Engineer: A lone histidine sits among the acidic side chains of this site, on a STAS domain-containing protein from Streptomyces. The binder is a nanobody, numbered sequentially rather than by an antibody scheme.

Target: MNTQPSARVHSYEERGTFVVVVSGEFDMEEQELLLAAWGEAERRNLPVTAVDLSGVTFGDSSFIHGLSQGWLRHRDSGRKLVLAGPLHPRLEMLLDLTGVLEHFDTVASLADALTDSPEEPAG

Starting nanobody: QVQLVESGGGLVQAGGSLRLACIASGRTSRLKMVAWFRQAPGKEREFVAAIRWKGGNTYYGESVKGRFTISRDNAKNTVYLQMNRLKPEDTAVYFCAASKYLYSNPDDPEHYDFWGQGTQVTVSS

Analyst: That is the target's His103, in a site built from helices and loops. Every structure and binding effect here is computed, not measured. Each variant is compared with the reference, the best design so far.

Engineer: Estimate what G55D, N57S and N105S do to binding. None of these nanobody positions has a steady target contact.

Analyst: They likely impair it. The complex cannot be placed reliably, and the original contacts don't explain why.

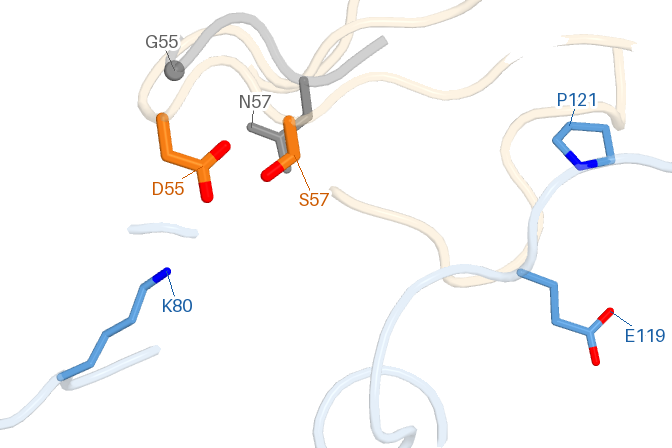
G55D and N57S near target Lys80, Glu119 and Pro121, with old side chains gray, new ones orange and target residues blue. Each close-up shows one of several predicted models, with close polar atoms joined by dashes; the description keeps to bonds found in a majority of the models.

Engineer: In CDR1, Arg30 forms a salt bridge with target Glu92. Is R30K beneficial, detrimental or neutral?

Analyst: Neutral, by prediction. Lysine keeps the positive charge and the bridge, but Arg30 stays.

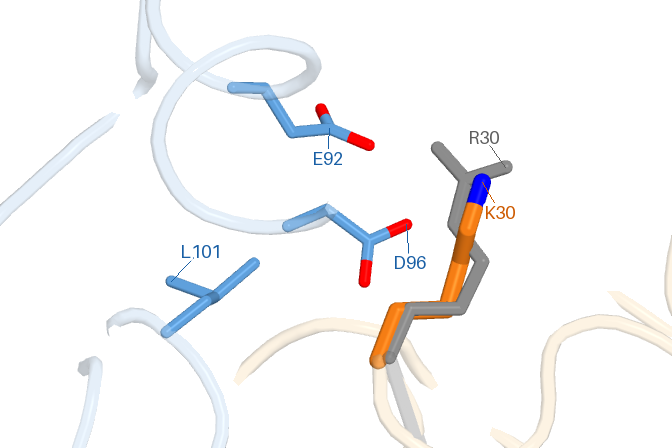
R30K beside target Glu92, Asp96 and Leu101.

Engineer: Tell me what R27L, K54S and Y101M do to affinity. Arg27 pairs with target Asp96, and Lys54 grazes target Glu102 and His103. Tyr101, in CDR3, lies against target Thr106, Val107 and Ala108 and hydrogen-bonds to the Leu87 backbone.

Analyst: They sharply lower predicted affinity. No dependable pose emerges, and the blame can't be divided.

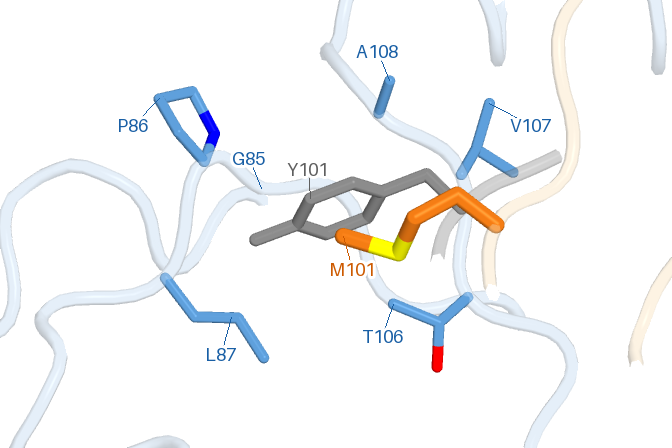
Y101M beside target Leu87, Thr106, Val107 and Ala108.

Engineer: How does binding fare with R27Q alone, at the Asp96 salt bridge?

Analyst: It is likely impaired, with the pose uncertain. Glutamine is uncharged, though that doesn't establish that charge is what this position needs.

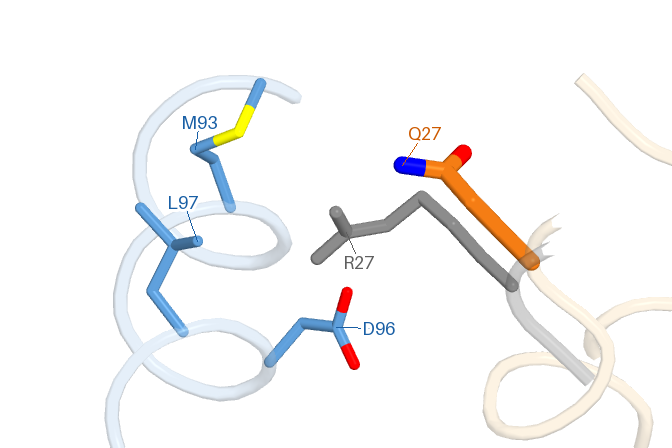
R27Q near target Met93, Asp96 and Leu97.

Engineer: Label R30Q, L102V and S104T. Arg30 pairs with Glu92. Leu102 rests on target Asp105 and Val107, its backbone bonded to those of Thr106 and Ala108. Ser104 hydrogen-bonds to target Asp112 and touches Asp116.

Analyst: Neutral in the prediction, so they aren't kept. Gln30 only brushes Glu92, suggesting that bridge is dispensable. Val102 retains the backbone bonds and Val107 contact, while Thr104 still bonds to Asp112 and touches target Thr115.

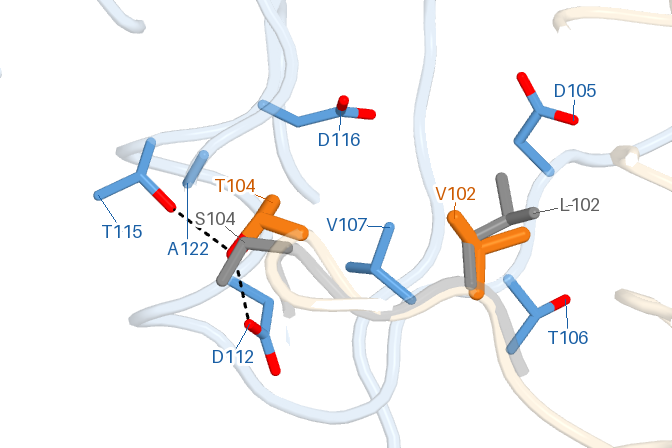
L102V and S104T near target Asp105, Val107, Asp112 and Thr115.

Engineer: What does S104D, at the hydrogen bond to Asp112, do to affinity?

Analyst: Predicted affinity plunges, with no credible pose. A carboxylate replacing the hydroxyl is probably repelled by target Asp112 and Asp116.

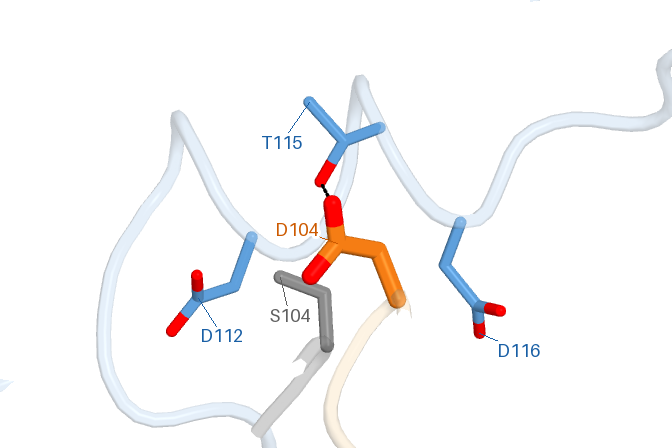
S104D beside target Asp112, Thr115 and Asp116.

Engineer: Estimate S29G, R52E and N57S. Ser29 hydrogen-bonds to Asp96. Arg52, in CDR2, pairs with target Asp105 but lies near target Lys80, a like charge. Asn57 has no steady partner.

Analyst: They likely impair binding severely, leaving the pose unresolved. The charge reversal is a suspect, but this variant doesn't isolate it.

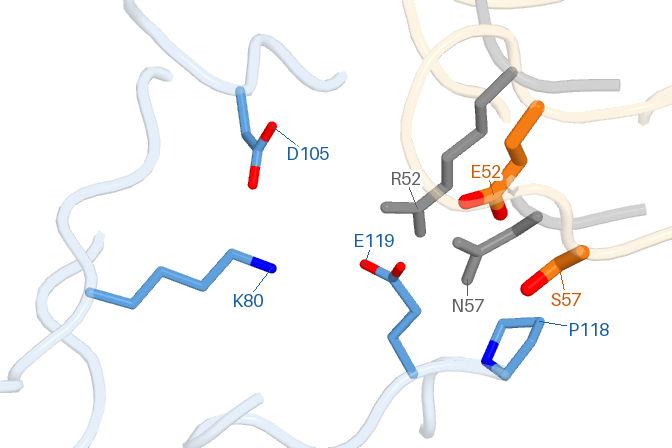
R52E and N57S near target Lys80, Asp105 and Glu119.

Engineer: Which label fits Y101L, where tyrosine spans target Leu87 and Thr106 through Ala108?

Analyst: Strongly detrimental, as modelled, with no settled pose. Leucine is hydrophobic but lacks the flat ring and hydroxyl that probably suit this surface.

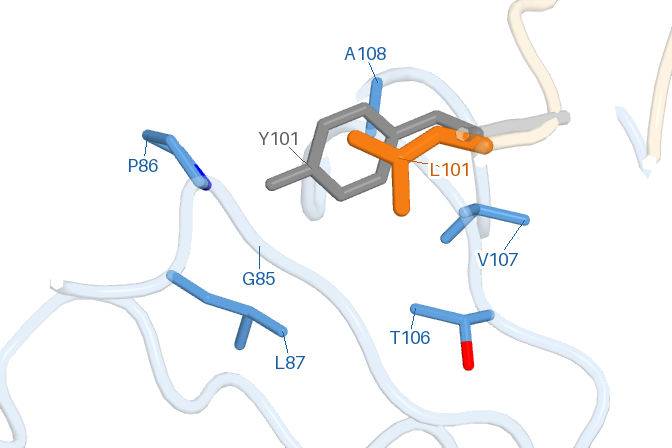
Y101L beside target Leu87, Thr106, Val107 and Ala108.

Engineer: Tell me how G55Q, Y103N and S104T affect affinity. Gly55 has no steady contact, Tyr103 leans on target Ala108, and Ser104 bonds to Asp112.

Analyst: They lower it greatly in the prediction, and placement becomes unreliable. Thr104 is tolerated in an earlier combination, so suspicion falls more on the lost ring or the replaced glycine.

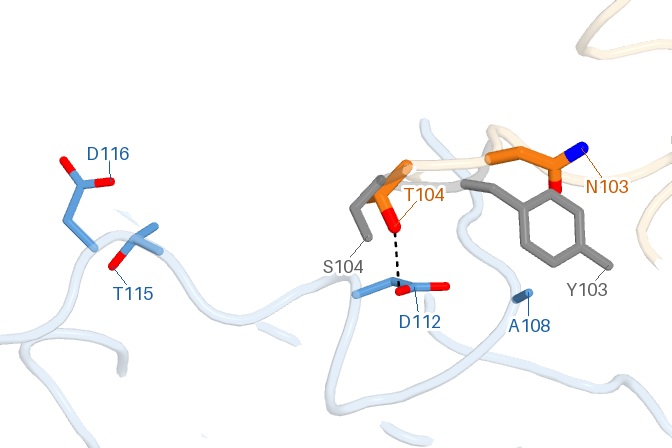
S104T and Y103N near target Ala108, Asp112 and Asp116.

Engineer: Estimate R27H, R52Q and Y101R, which alter the partners of target Asp96, Asp105 and the Leu87 backbone, respectively.

Analyst: Binding is likely much impaired, with no trustworthy pose. Salt bridges and aromatic packing are at stake together, so the cause is unclear.

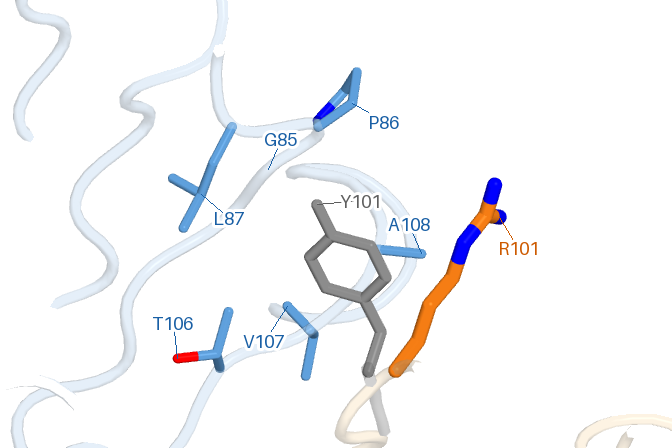
Y101R near target Pro86, Leu87 and Val107.

Engineer: Choose a label for Y101R by itself, at that same loop surface.

Analyst: Strongly detrimental, by prediction, again without a reliable pose. Neither leucine nor arginine stands in for tyrosine, suggesting that its shape and hydrogen bond matter.

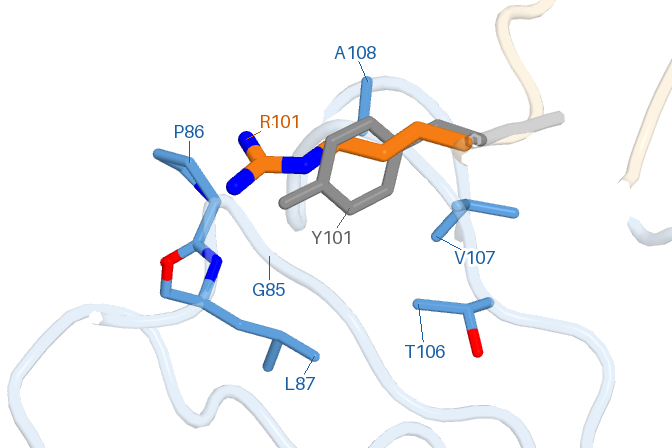
Y101R laid onto the earlier design's pose, beside target Leu87, Thr106 and Val107.

Engineer: What do R27D, R52K and L102V do to affinity? The arginines pair with Asp96 and Asp105, and Leu102 lies along target Asp105 through Ala108.

Analyst: They leave predicted affinity about unchanged and aren't adopted. Lys52 keeps the Asp105 bridge, and Val102 the backbone bonds. Asp27 sits near Asp96 despite their like charges. The contacts don't explain why this is tolerated when R27Q isn't.

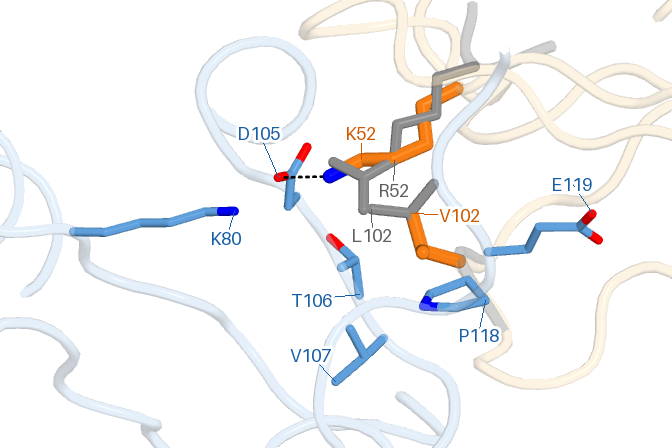
L102V and R52K near target Lys80, Asp105 and Val107.

Engineer: Estimate R52E alone, between target Lys80 and Asp105.

Analyst: It likely impairs binding badly, and the pose is uncertain. Glutamate might suit Lys80, but repulsion from Asp105 and the acidic surroundings probably dominates.

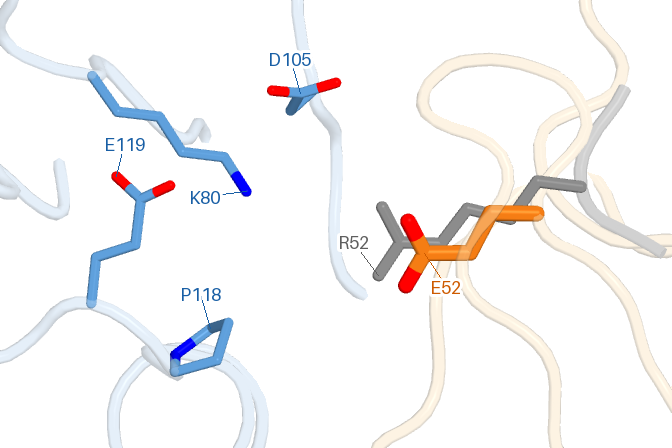
R52E near target Lys80, Asp105 and Glu119.

Engineer: Label K54N. This CDR2 lysine only skims target Glu102 and His103.

Analyst: Beneficial, as predicted, and it becomes the reference. Asn54 merely brushes Glu102, so its contacts don't account for the gain.

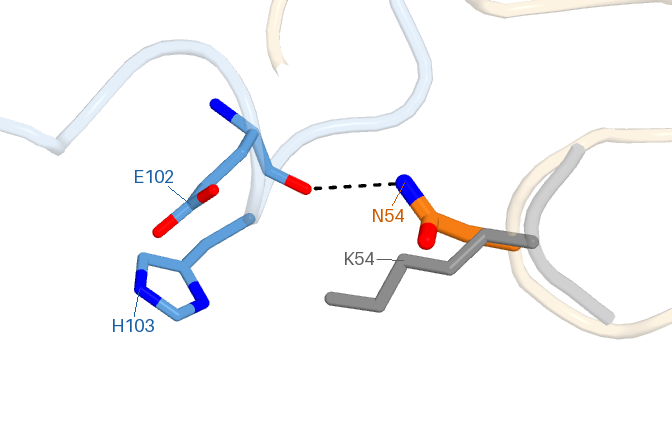
K54N beside target Glu102 and His103.

Engineer: Tell me what R27N, R52K and L102Y do to affinity. Arg27 pairs with Asp96. Arg52 now lies near Lys80 without its salt bridge, and Leu102 runs along target Asp105 through Ala108.

Analyst: They lower predicted affinity steeply, with no convincing pose. A bulky Tyr102 might disturb the backbone pairing, but the other substitutions could also contribute.

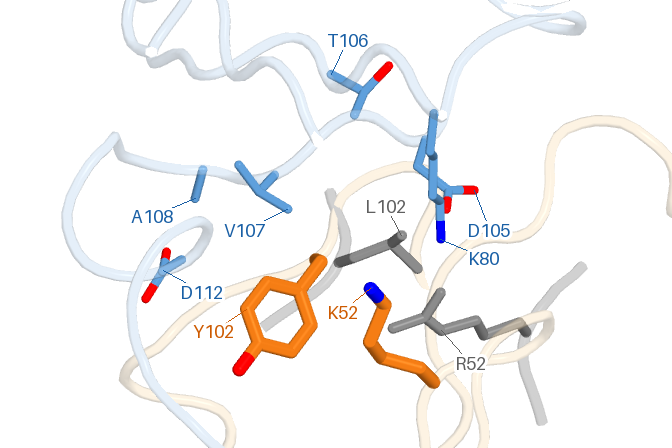
L102Y and R52K near target Lys80, Asp105, Val107 and Ala108.

Engineer: Estimate S29G, R30Y and G55S. Ser29 bonds to Asp96, Arg30 pairs with Glu92, and Gly55 has no steady contact.

Analyst: They likely improve binding, and all enter the reference. Tyr30 lies against target Glu92, Asp96 and Leu101. Gly29 grazes Asp96, Leu101 and Glu102, and Ser55 grazes target Glu119.

The pose shifts: nanobody Lys32 meets Thr106, and Asn54 hydrogen-bonds to target Asp105 and the Phe104 backbone, while Ser104 loses its backbone bond to Asp112. Broad ring packing may outweigh the lost salt bridge, but no substitution earns the credit alone.

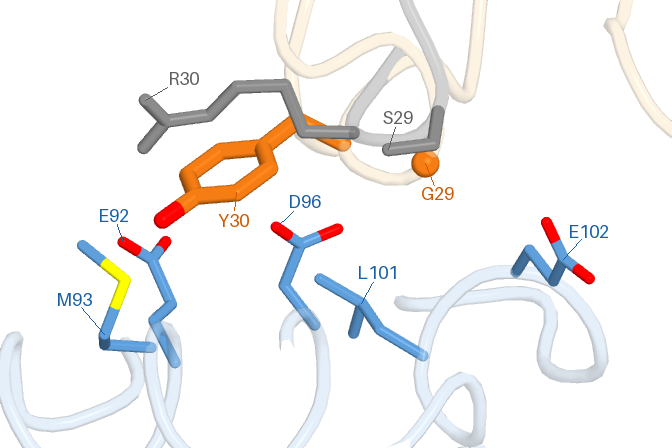
R30Y and S29G near target Glu92, Asp96, Leu101 and Glu102.

Engineer: Choose a label for M33A, G56Q and K100R. Met33 and Gly56 lack steady contacts, while Lys100 rests against Glu92 in a salt bridge.

Analyst: Beneficial in the prediction, giving a new reference. Arg100 keeps the bridge, and Ala33 and Gln56 make no steady contact. Lys32 gains packing on target Leu101, Ser104 regains its backbone bond, and Asn57 leaves Glu119. The gain may be indirect and can't be assigned to one substitution.

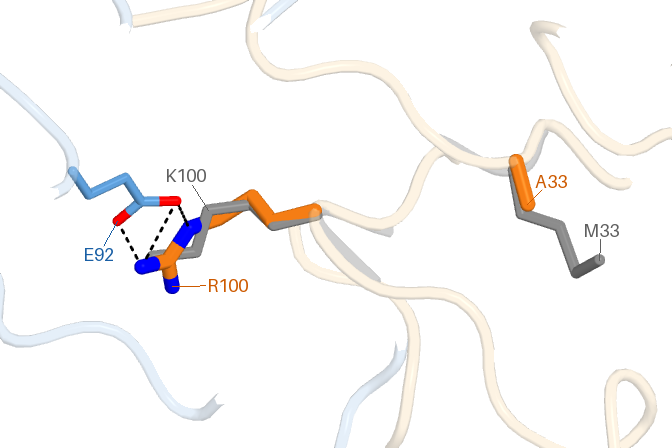
K100R and M33A, with target Glu92.

Engineer: What does N54R do to affinity? Asn54 now hydrogen-bonds to target Asp105 and the backbones of Glu102 and Phe104.

Analyst: It leaves predicted affinity about the same, so Asn54 stays. Arginine bonds to the Glu102 and His103 backbones, lies against His103, Phe104 and Asp105, and forms a salt bridge with Asp105. This probably trades one adequate polar network for another.

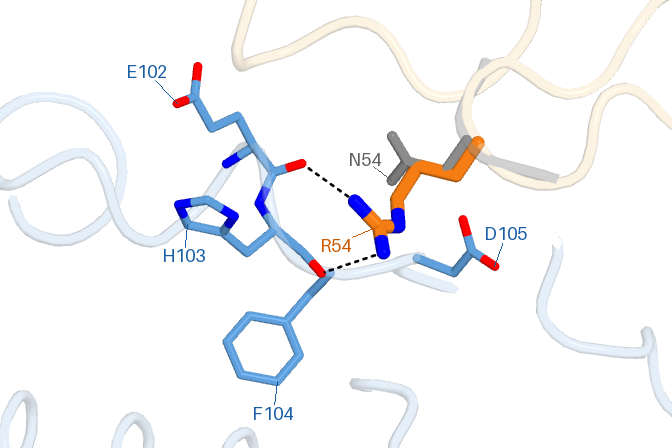
N54R beside target Glu102, His103, Phe104 and Asp105.

Engineer: Which design is best overall?

Analyst: The one carrying S29G, R30Y, M33A, K54N, G55S, G56Q and K100R. It has a confident modelled interface and is predicted to bind far better than the start.

Final nanobody: QVQLVESGGGLVQAGGSLRLACIASGRTGYLKAVAWFRQAPGKEREFVAAIRWNSQNTYYGESVKGRFTISRDNAKNTVYLQMNRLKPEDTAVYFCAASRYLYSNPDDPEHYDFWGQGTQVTVSS

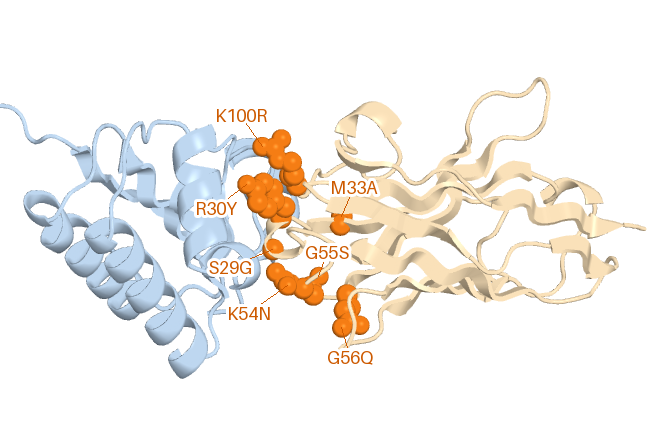
The whole final complex, with the target pale blue, the nanobody pale orange and side chains that differ from the start as orange spheres.

Engineer: What does this target want from a binder?

Analyst: In CDR3, the predictions favor tyrosine at 101, covering target Pro86 and Thr106 through Ala108 and bonding to the Leu87 backbone. They favor leucine or valine at 102, paired backbone to backbone with the target, and a small hydroxyl side chain at 104 for Asp112. Tyr103 stays against Ala108, though it is never changed alone.

Elsewhere, the favored design lays Tyr30 across the target's helical surface and bonds Lys32 to the backbones of target Leu101 and Phe104. Position 54 takes asparagine or arginine for Asp105 and the nearby backbone. Arg27, Arg52 and Arg100 pair with target Asp96, Asp116 and Glu92, respectively, although an added salt bridge doesn't guarantee a gain.

The predictions argue against acidic side chains at nanobody positions 52 and 104, glutamine at 27, and replacing Tyr101.